# Swaps in a minibinder against a Digenea ADF-H domain-containing protein

The target was an ADF-H domain-containing protein from Digenea.

Target sequence, possibly a single domain: MEVRDHKLQSGTKVQPEHDGRASGVKCHQSCIDAYNELKLRKNHRYILFHIRNNEEIQVLRKADRNATYEDFYQDLITAMDEGEGRYAVYDYEVPGKLPTLIFISWNPSPLSIKTKLIYAASKDAIRLKLIGIKHEVEANDIDEIAEEELRKKVE

Starting binder sequence: SRRAELRRLLRRAEREYAAAERRGDESDARFNFVMIYVYGGEREEARAAFEEYARGVRESGESTVLVNIIRPYVEALSQ

The two are predicted to dock like this:
Amino acid sequence: MEVRDHKLQSGTKVQPEHDGRASGVKCHQSCIDAYNELKLRKNHRYILFHIRNNEEIQVLRKADRNATYEDFYQDLITAMDEGEGRYAVYDYEVPGKLPTLIFISWNPSPLSIKTKLIYAASKDAIRLKLIGIKHEVEANDIDEIAEEELRKKVE
Amino acid sequence: SRRAELRRLLRRAEREYAAAERRGDESDARFNFVMIYVYGGEREEARAAFEEYARGVRESGESTVLVNIIRPYVEALSQ
Repeated sequence: MEVRDHKLQSGTKVQPEHDGRASGVKCHQSCIDAYNELKLRKNHRYILFHIRNNEEIQVLRKADRNATYEDFYQDLITAMDEGEGRYAVYDYEVPGKLPTLIFISWNPSPLSIKTKLIYAASKDAIRLKLIGIKHEVEANDIDEIAEEELRKKVE
Repeated sequence: SRRAELRRLLRRAEREYAAAERRGDESDARFNFVMIYVYGGEREEARAAFEEYARGVRESGESTVLVNIIRPYVEALSQ
């Protein structure tokens, strides 16, 4: 059951004091360590993060360099099917251009109101700690995570 | 109208609460009442529903993250 069409979880602006401290969700140091390792050593293609027990953002999966965007897309679909959101960093390579670090906030529309609110309110607990992100994408629907749509936002 | 929509949402929430009560799982139903009253701008009802929801969270040992997230919305109504 929905309170109203645009619910607090989507389309609602998050006030500045609603960073990760406002929700109380913490970001485990391993998230920042994994990101910095990816940024500096290029050891993985992408990293998925999730909120554990509604309390802490943790690394869920690190995909190696041969992972494809299709693998990433399927990981996000799987999260949605399990009723979960994700945060992610993807090291995106466009031929002839410098690689680009993209932060993705995956908060699919079919999730429960509770889960959508938690992911929306907790994003800054991790995002503000990731130095060097070039593009930030908020996605709520499958179409928004299609590779073509992501490429448009980063090109 | 906003009042008619509010009454419809509340009747649906009452049905869902009754179902949740039969399962012994009222937390989601209490949360829904808070959000409905916040949506409707019903200051006194939102505050009362929030206190009931927050109490249930404390008693169950459930995470307080959602309580923290929605408290500012309830307080904005209560002045």

All structures and outcomes below were computed, and remain plausible predictions that no measurement has verified.

## Candidate 1

The binder received alanine in place of Arg23, a helix 1 residue without lasting target contact. The score was essentially unchanged, and the starting design was retained. Ala23 also lay outside the interface, although binder Asn68 stopped touching target Ser23.

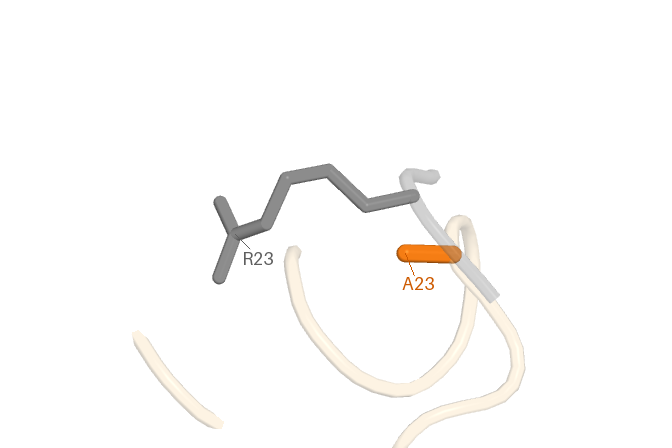
Alanine (orange) in place of Arg23 (gray), with no target residue (otherwise blue) near enough to draw. In every panel, a dashed line is a polar contact in that particular model; the text follows the consensus of the predictions, so the two can differ.

## Candidate 2

Helix 4 took alanine in place of Val65, which had rested against target Ser23, Val25 and Ile118. The modelled interface improved, and the swap was kept. Ala65 retained only target Ser23, while the binder shifted and its Ser63 settled against target Asn54. The smaller side chain probably allowed a closer fit.

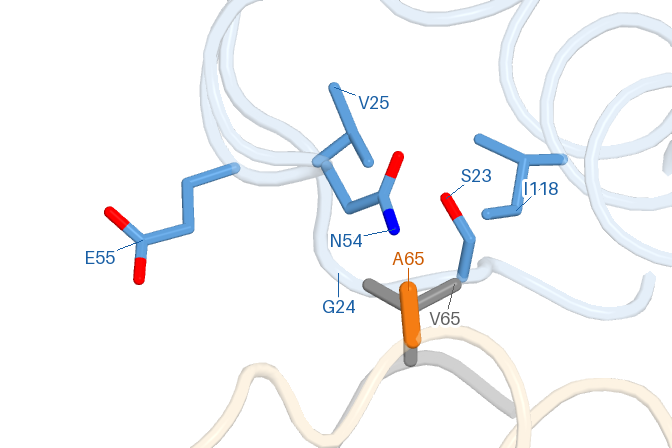
Alanine in place of Val65, near target Ser23, Val25, Asn54 and Ile118.

## Candidate 3

Histidine was put in place of Tyr17, a helix 1 residue with no stable target partner. The modelled interaction became much stronger, making this the best design so far. His17 had no partner either, but the binder moved: its Glu16 met target Ser112 and Ile113 and hydrogen-bonded to the latter's backbone, while its Leu66 left target Ile118. The benefit appeared to be indirect.

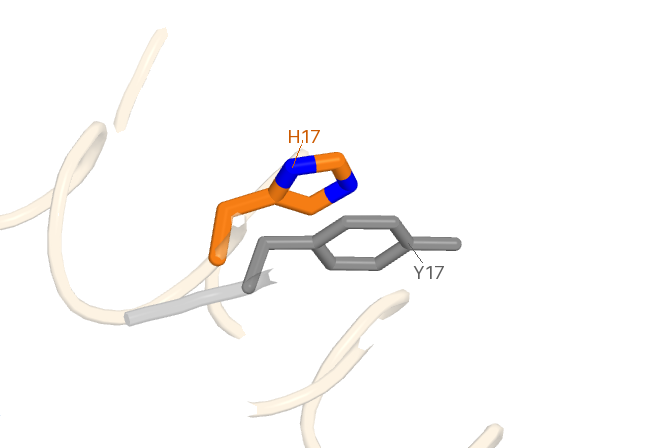
Histidine in place of Tyr17, with the old binder overlaid on the new pose and no target residue nearby.

## Candidate 4

This candidate carried tyrosine in place of Arg7, glutamine in place of Ala13, histidine in place of Asn68 and valine in place of Ala76. Ala13 had grazed target Ile113, and Asn68 had hydrogen-bonded to the backbone of target Ser23. It was far inferior by the score. His68 still touched that serine without the bond, and binder Arg12 lost backbone hydrogen bonds to target Pro110 and Leu111 and contact with Ile113. No single swap could be blamed.

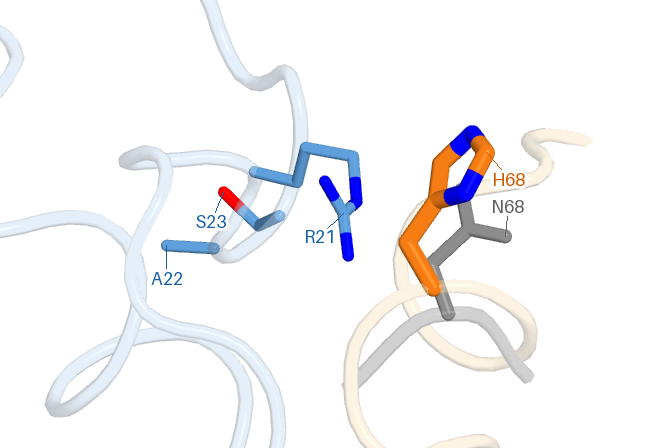
Histidine in place of Asn68, beside target Arg21, Ala22 and Ser23.

## Candidate 5

Glutamine stood in place of Tyr73, which had brushed target Leu117 from helix 4. The modelled interface deteriorated sharply. Gln73 kept that faint contact, but binder Arg12 lost its hold on target Pro110, Leu111 and Ile113. The aromatic ring may have helped to orient the binder.

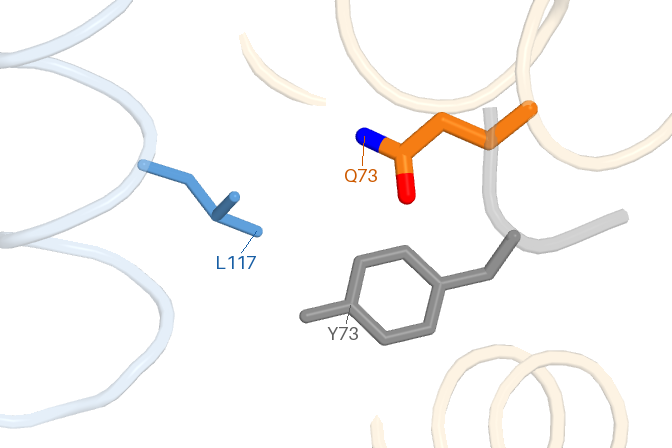
Glutamine in place of Tyr73, near target Leu117, with the old binder overlaid on the new pose.

## Candidate 6

The swaps were isoleucine in place of Leu6, leucine in place of Ala13, aspartate in place of Glu42 and leucine in place of Val67. Only Ala13 had reached the target, lightly, at Ile113. The modelled interaction got weaker. Ile6 met target Asp5 and Leu13 pressed on target Ile113, which lost binder Arg12, Glu16 and Phe31. Leu13 possibly crowded them out.

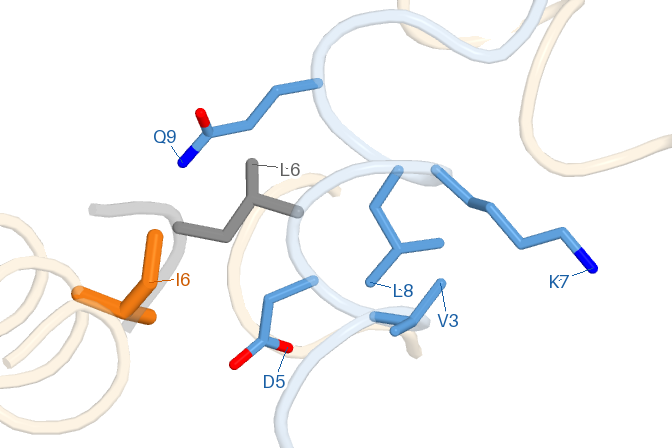
Isoleucine in place of Leu6, near target Val3, Asp5 and Leu8.

## Candidate 7

The binder carried arginine in place of Leu9, valine in place of Arg12, arginine in place of His17 and valine in place of Ile69. Arg12 had hydrogen-bonded to the target backbone from Ser109 to Leu111, and Ile69 had lain against target Ser23, Leu117, Ile118 and Ala121. By the score, the result was markedly inferior. Val12 and binder Glu16 were disengaged, and Val69 missed target Ile118. Losing arginine's long, hydrogen-bonding side chain was a likely cause, though not isolated.

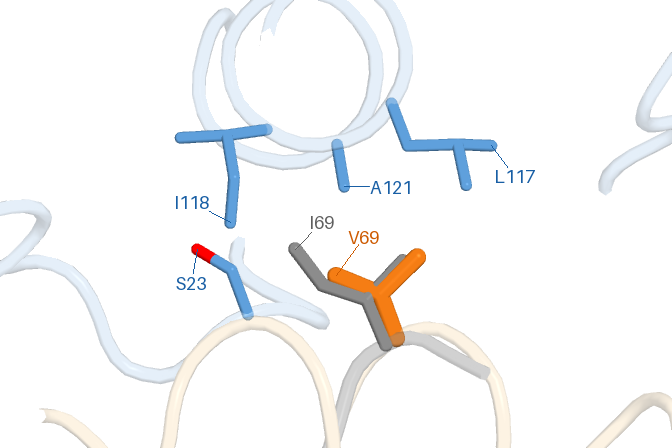
Valine in place of Ile69, with target Ser23, Leu117, Ile118 and Ala121.

## Candidate 8

Phenylalanine in place of Arg2 and of Leu77 came with lysine in place of Arg3 and alanine in place of Ser63. Only the loop residue Ser63 had engaged the target, hydrogen-bonding to its Asn54 backbone. The modelled interaction weakened greatly. Ala63 lacked that bond, Phe2 reached target Leu117, Ala120 and Ala121, and Lys3 paired with target Glu17. These gains apparently did not offset the losses, which included binder Arg12's bond to target Pro110.

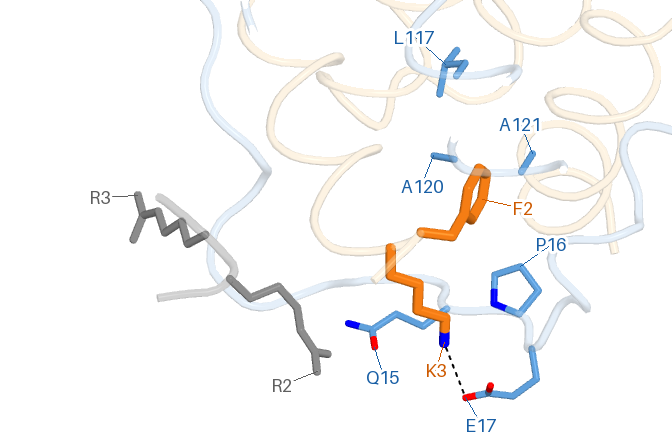
Phenylalanine in place of Arg2 and lysine in place of Arg3, near target Glu17, Leu117 and Ala121, with the old binder overlaid on the new pose.

## Candidate 9

Helix 4 received alanine in place of Leu77, which had no persistent target contact. The candidate scored about level and was not carried forward. Despite a shift in pose, Ala77 remained unengaged, suggesting that the leucine contributed little.

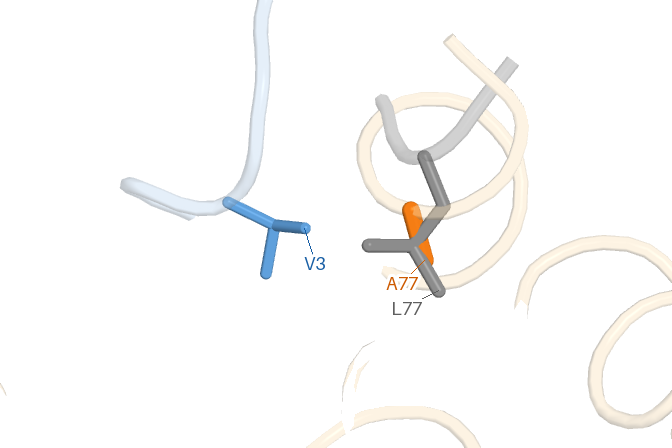
Alanine in place of Leu77, near target Val3, with the old binder overlaid on the new pose.

## Candidate 10

This candidate combined isoleucine in place of Arg2, alanine in place of Leu66, leucine in place of Asn68 and valine in place of Ile69. Arg2 had been free, Leu66 had touched target Lys114, Asn68 had bonded to target Ser23, and Ile69 had covered target Ser23, Leu117, Ile118 and Ala121. It was superior by the score, and all the swaps were kept. Ala66 and Leu68 retained their partners, minus the hydrogen bond, and Val69 gave up only target Ile118. Less bulk on this face of helix 4 may have eased the fit.

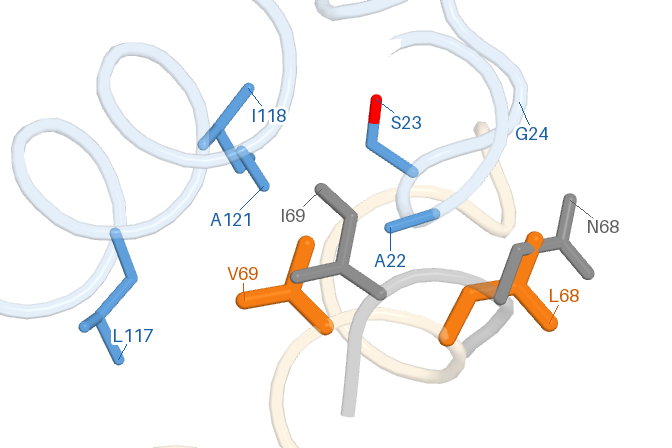
Valine in place of Ile69 and leucine in place of Asn68, with target Ser23, Leu117, Ile118 and Ala121.

## Candidate 11

Leucine went in place of Ala76, a helix 4 residue not regularly touching the target. A large deterioration of the modelled interface followed. The binder adopted a different pose, yet Leu76 found no stable partner, so its contacts did not explain the result.

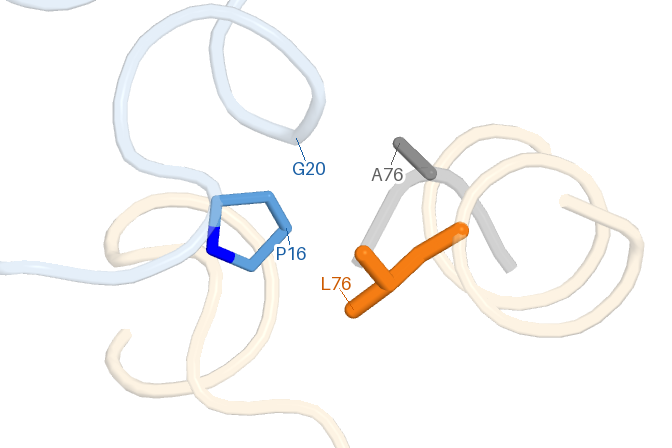
Leucine in place of Ala76, near target Pro16 and Gly20, with the old binder overlaid on the new pose.

## Candidate 12

The swaps were tyrosine in place of Leu9, valine in place of Ala13, methionine in place of Tyr39 and lysine in place of Ser63. Ala13 and Tyr39 had skimmed target Ile113, and Ser63 had bonded to target Asn54. The modelled interaction got much weaker. Tyr9 and Val13 met target Ile113 as binder Glu16 stopped packing there. Lys63 traded the backbone bond for a salt bridge with target Glu55, probably a poor exchange.

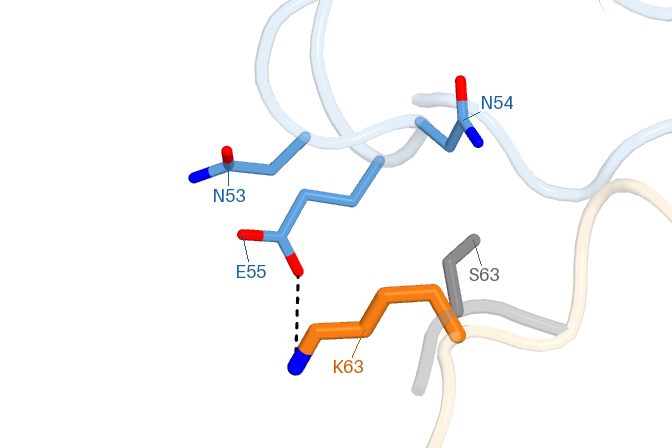
Lysine in place of Ser63, beside target Asn53, Asn54 and Glu55.

## Candidate 13

Aspartate was put in place of Ala66, which had sat against target Lys114. This proved far inferior by the score, and the binder could not be placed reliably. Despite the nearby positive charge, burying a carboxylate beside hydrophobic target Ile118 may have been too costly.

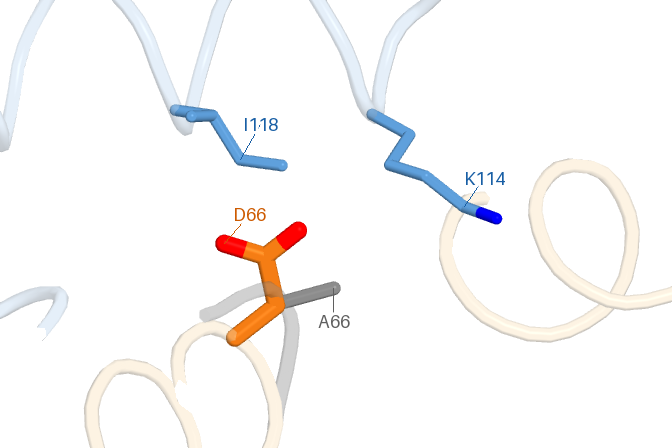
Aspartate in place of Ala66, overlaid on the earlier pose beside target Lys114 and Ile118.

## Candidate 14

Leucine in place of Glu16 and glutamate in place of Asp28 accompanied histidine in place of both Ala65 and Ala66. Glu16 had held target Ser112 and Ile113, Asp28 had formed a salt bridge with target Lys114, and the alanines had touched target Asn54, Lys114 and Ile118. The modelled interface deteriorated severely, leaving no trustworthy pose. Crowding by the histidines and disrupted polar contacts were both plausible causes.

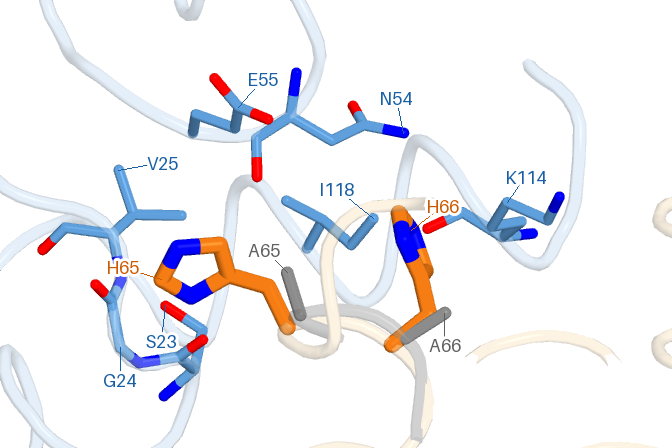
Histidine in place of Ala65 and Ala66, overlaid on the earlier pose near target Asn54, Lys114 and Ile118.

## Candidate 15

Leucine returned in place of Ala66, the neighbour of target Lys114. The modelled interaction became far weaker. Leu66 additionally reached target Ile118, but the binder shifted and its Arg12 lost the bond to target Pro110. This lone reversal suggested that alanine's small size had contributed to candidate 10.

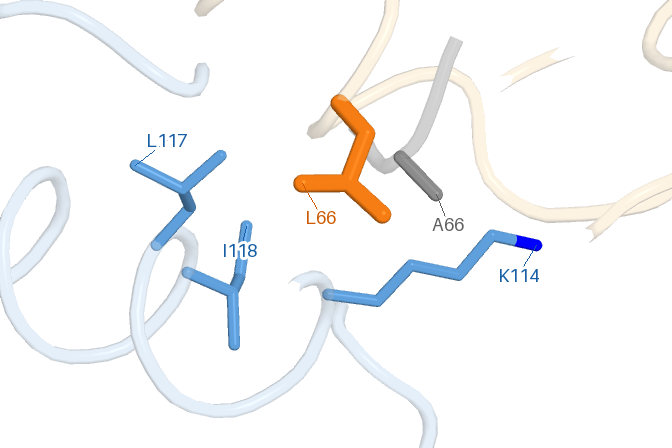
Leucine in place of Ala66, with target Lys114, Leu117 and Ile118.

## Candidate 16

Helix 3 took arginine in place of Glu51, which lay away from the target. The score hardly moved, and the best design so far stood. Arg51 was also remote, which probably made the charge reversal harmless.

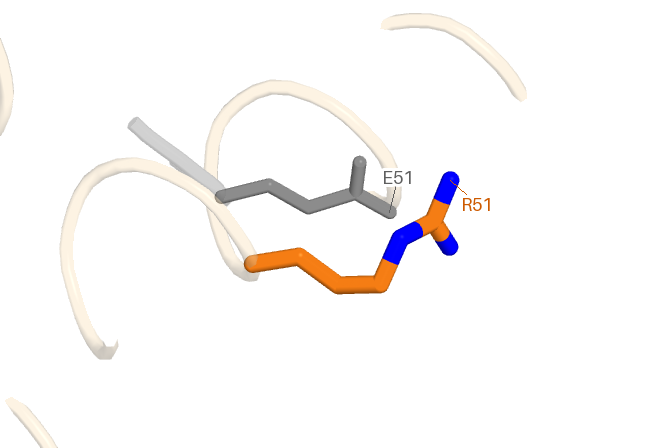
Arginine in place of Glu51, with no target residue close enough to draw.

## Candidate 17

Helix 4 carried serine in place of Ala65, leucine in place of Ala66, asparagine in place of Leu68 and histidine in place of Tyr73. The old residues had touched target Asn54, Ile118, Lys114 and Ser23, with Tyr73 grazing target Thr12 and Leu117. The candidate was greatly inferior by the score. Ser65 and Asn68 gained backbone hydrogen bonds to target Asn54 and Ser23, respectively. Bulk at position 66 or loss of the tyrosine, each harmful alone earlier, may have outweighed them.

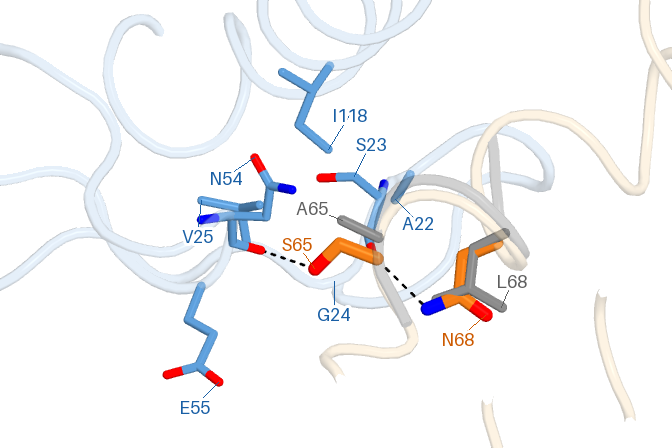
Serine in place of Ala65 and asparagine in place of Leu68, near target Ser23, Asn54 and Ile118.

## Candidate 18

The only swap was alanine in place of Ser63, the hydrogen-bonding partner of the target Asn54 backbone. The modelled interaction weakened drastically, and no dependable pose emerged. Since alanine lacks only serine's hydroxyl, that bond probably anchored the binder's loop.

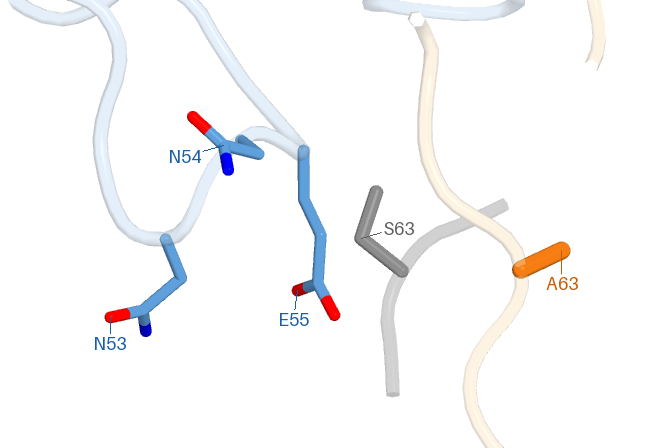
Alanine in place of Ser63, overlaid on the earlier pose beside target Asn53, Asn54 and Glu55.

## Candidate 19

Tyrosine went in place of Glu5, a helix 1 residue without sustained target contact. The modelled interface was about as good as before, and the swap was not kept. Tyr5 found no partner either, which likely explained the indifference.

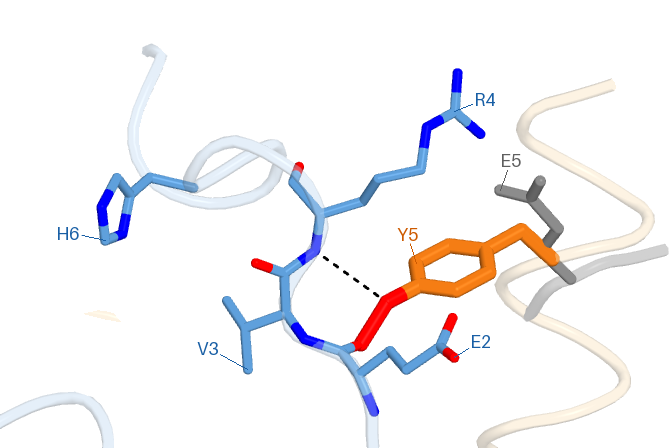
Tyrosine in place of Glu5, near target Glu2, Val3, Arg4 and His6.

## The best design and what the predictions favored

Candidate 10 was the best overall, far superior to the start by the score, with a confidently predicted interface. It had acquired Ile2, His17, Ala65, Ala66, Leu68 and Val69.

Final sequence: SIRAELRRLLRRAEREHAAAERRGDESDARFNFVMIYVYGGEREEARAAFEEYARGVRESGESTAAVLVIRPYVEALSQ

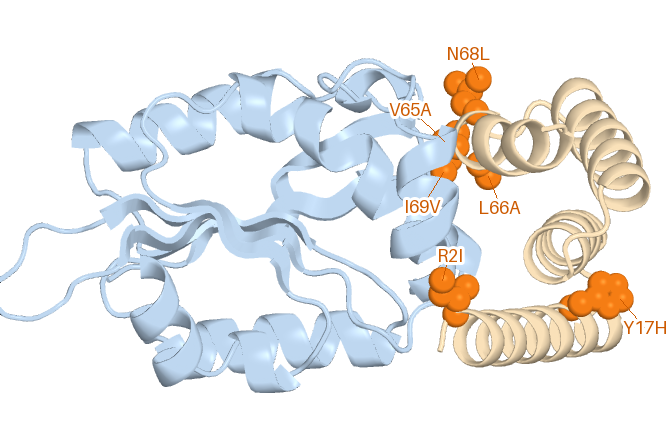
The final complex, with the target pale blue, the binder pale orange and side chains that differ from the start as orange spheres.

The predictions favored polar side chains bonding to the backbone of target loops: binder Arg12 to target Ser109 through Leu111, and binder Ser63 to target Asn54. Nearby, binder Glu16 bonded to the backbone of target Ile113, acidic Asp28 paired with target Lys114, and aromatic Phe31 covered both of those target residues. Of these binder positions, only Ser63 was tested alone.

On helix 4, the predictions favored compact nonpolar residues: alanine at 65 and 66, with Leu68 against target Ser23 and Val69 against target Ser23, Leu117 and Ala121. Binder His17, Tyr73 and Ala76 were preferred despite little direct contact, whereas positions 5, 23, 51 and 77 tolerated the single swaps tried. The predictions argued against bulk at 65, 66 or 76, negative charge at 66, removal of the Ser63 hydroxyl, and new contacts gained at the expense of those made by Arg12 and Glu16.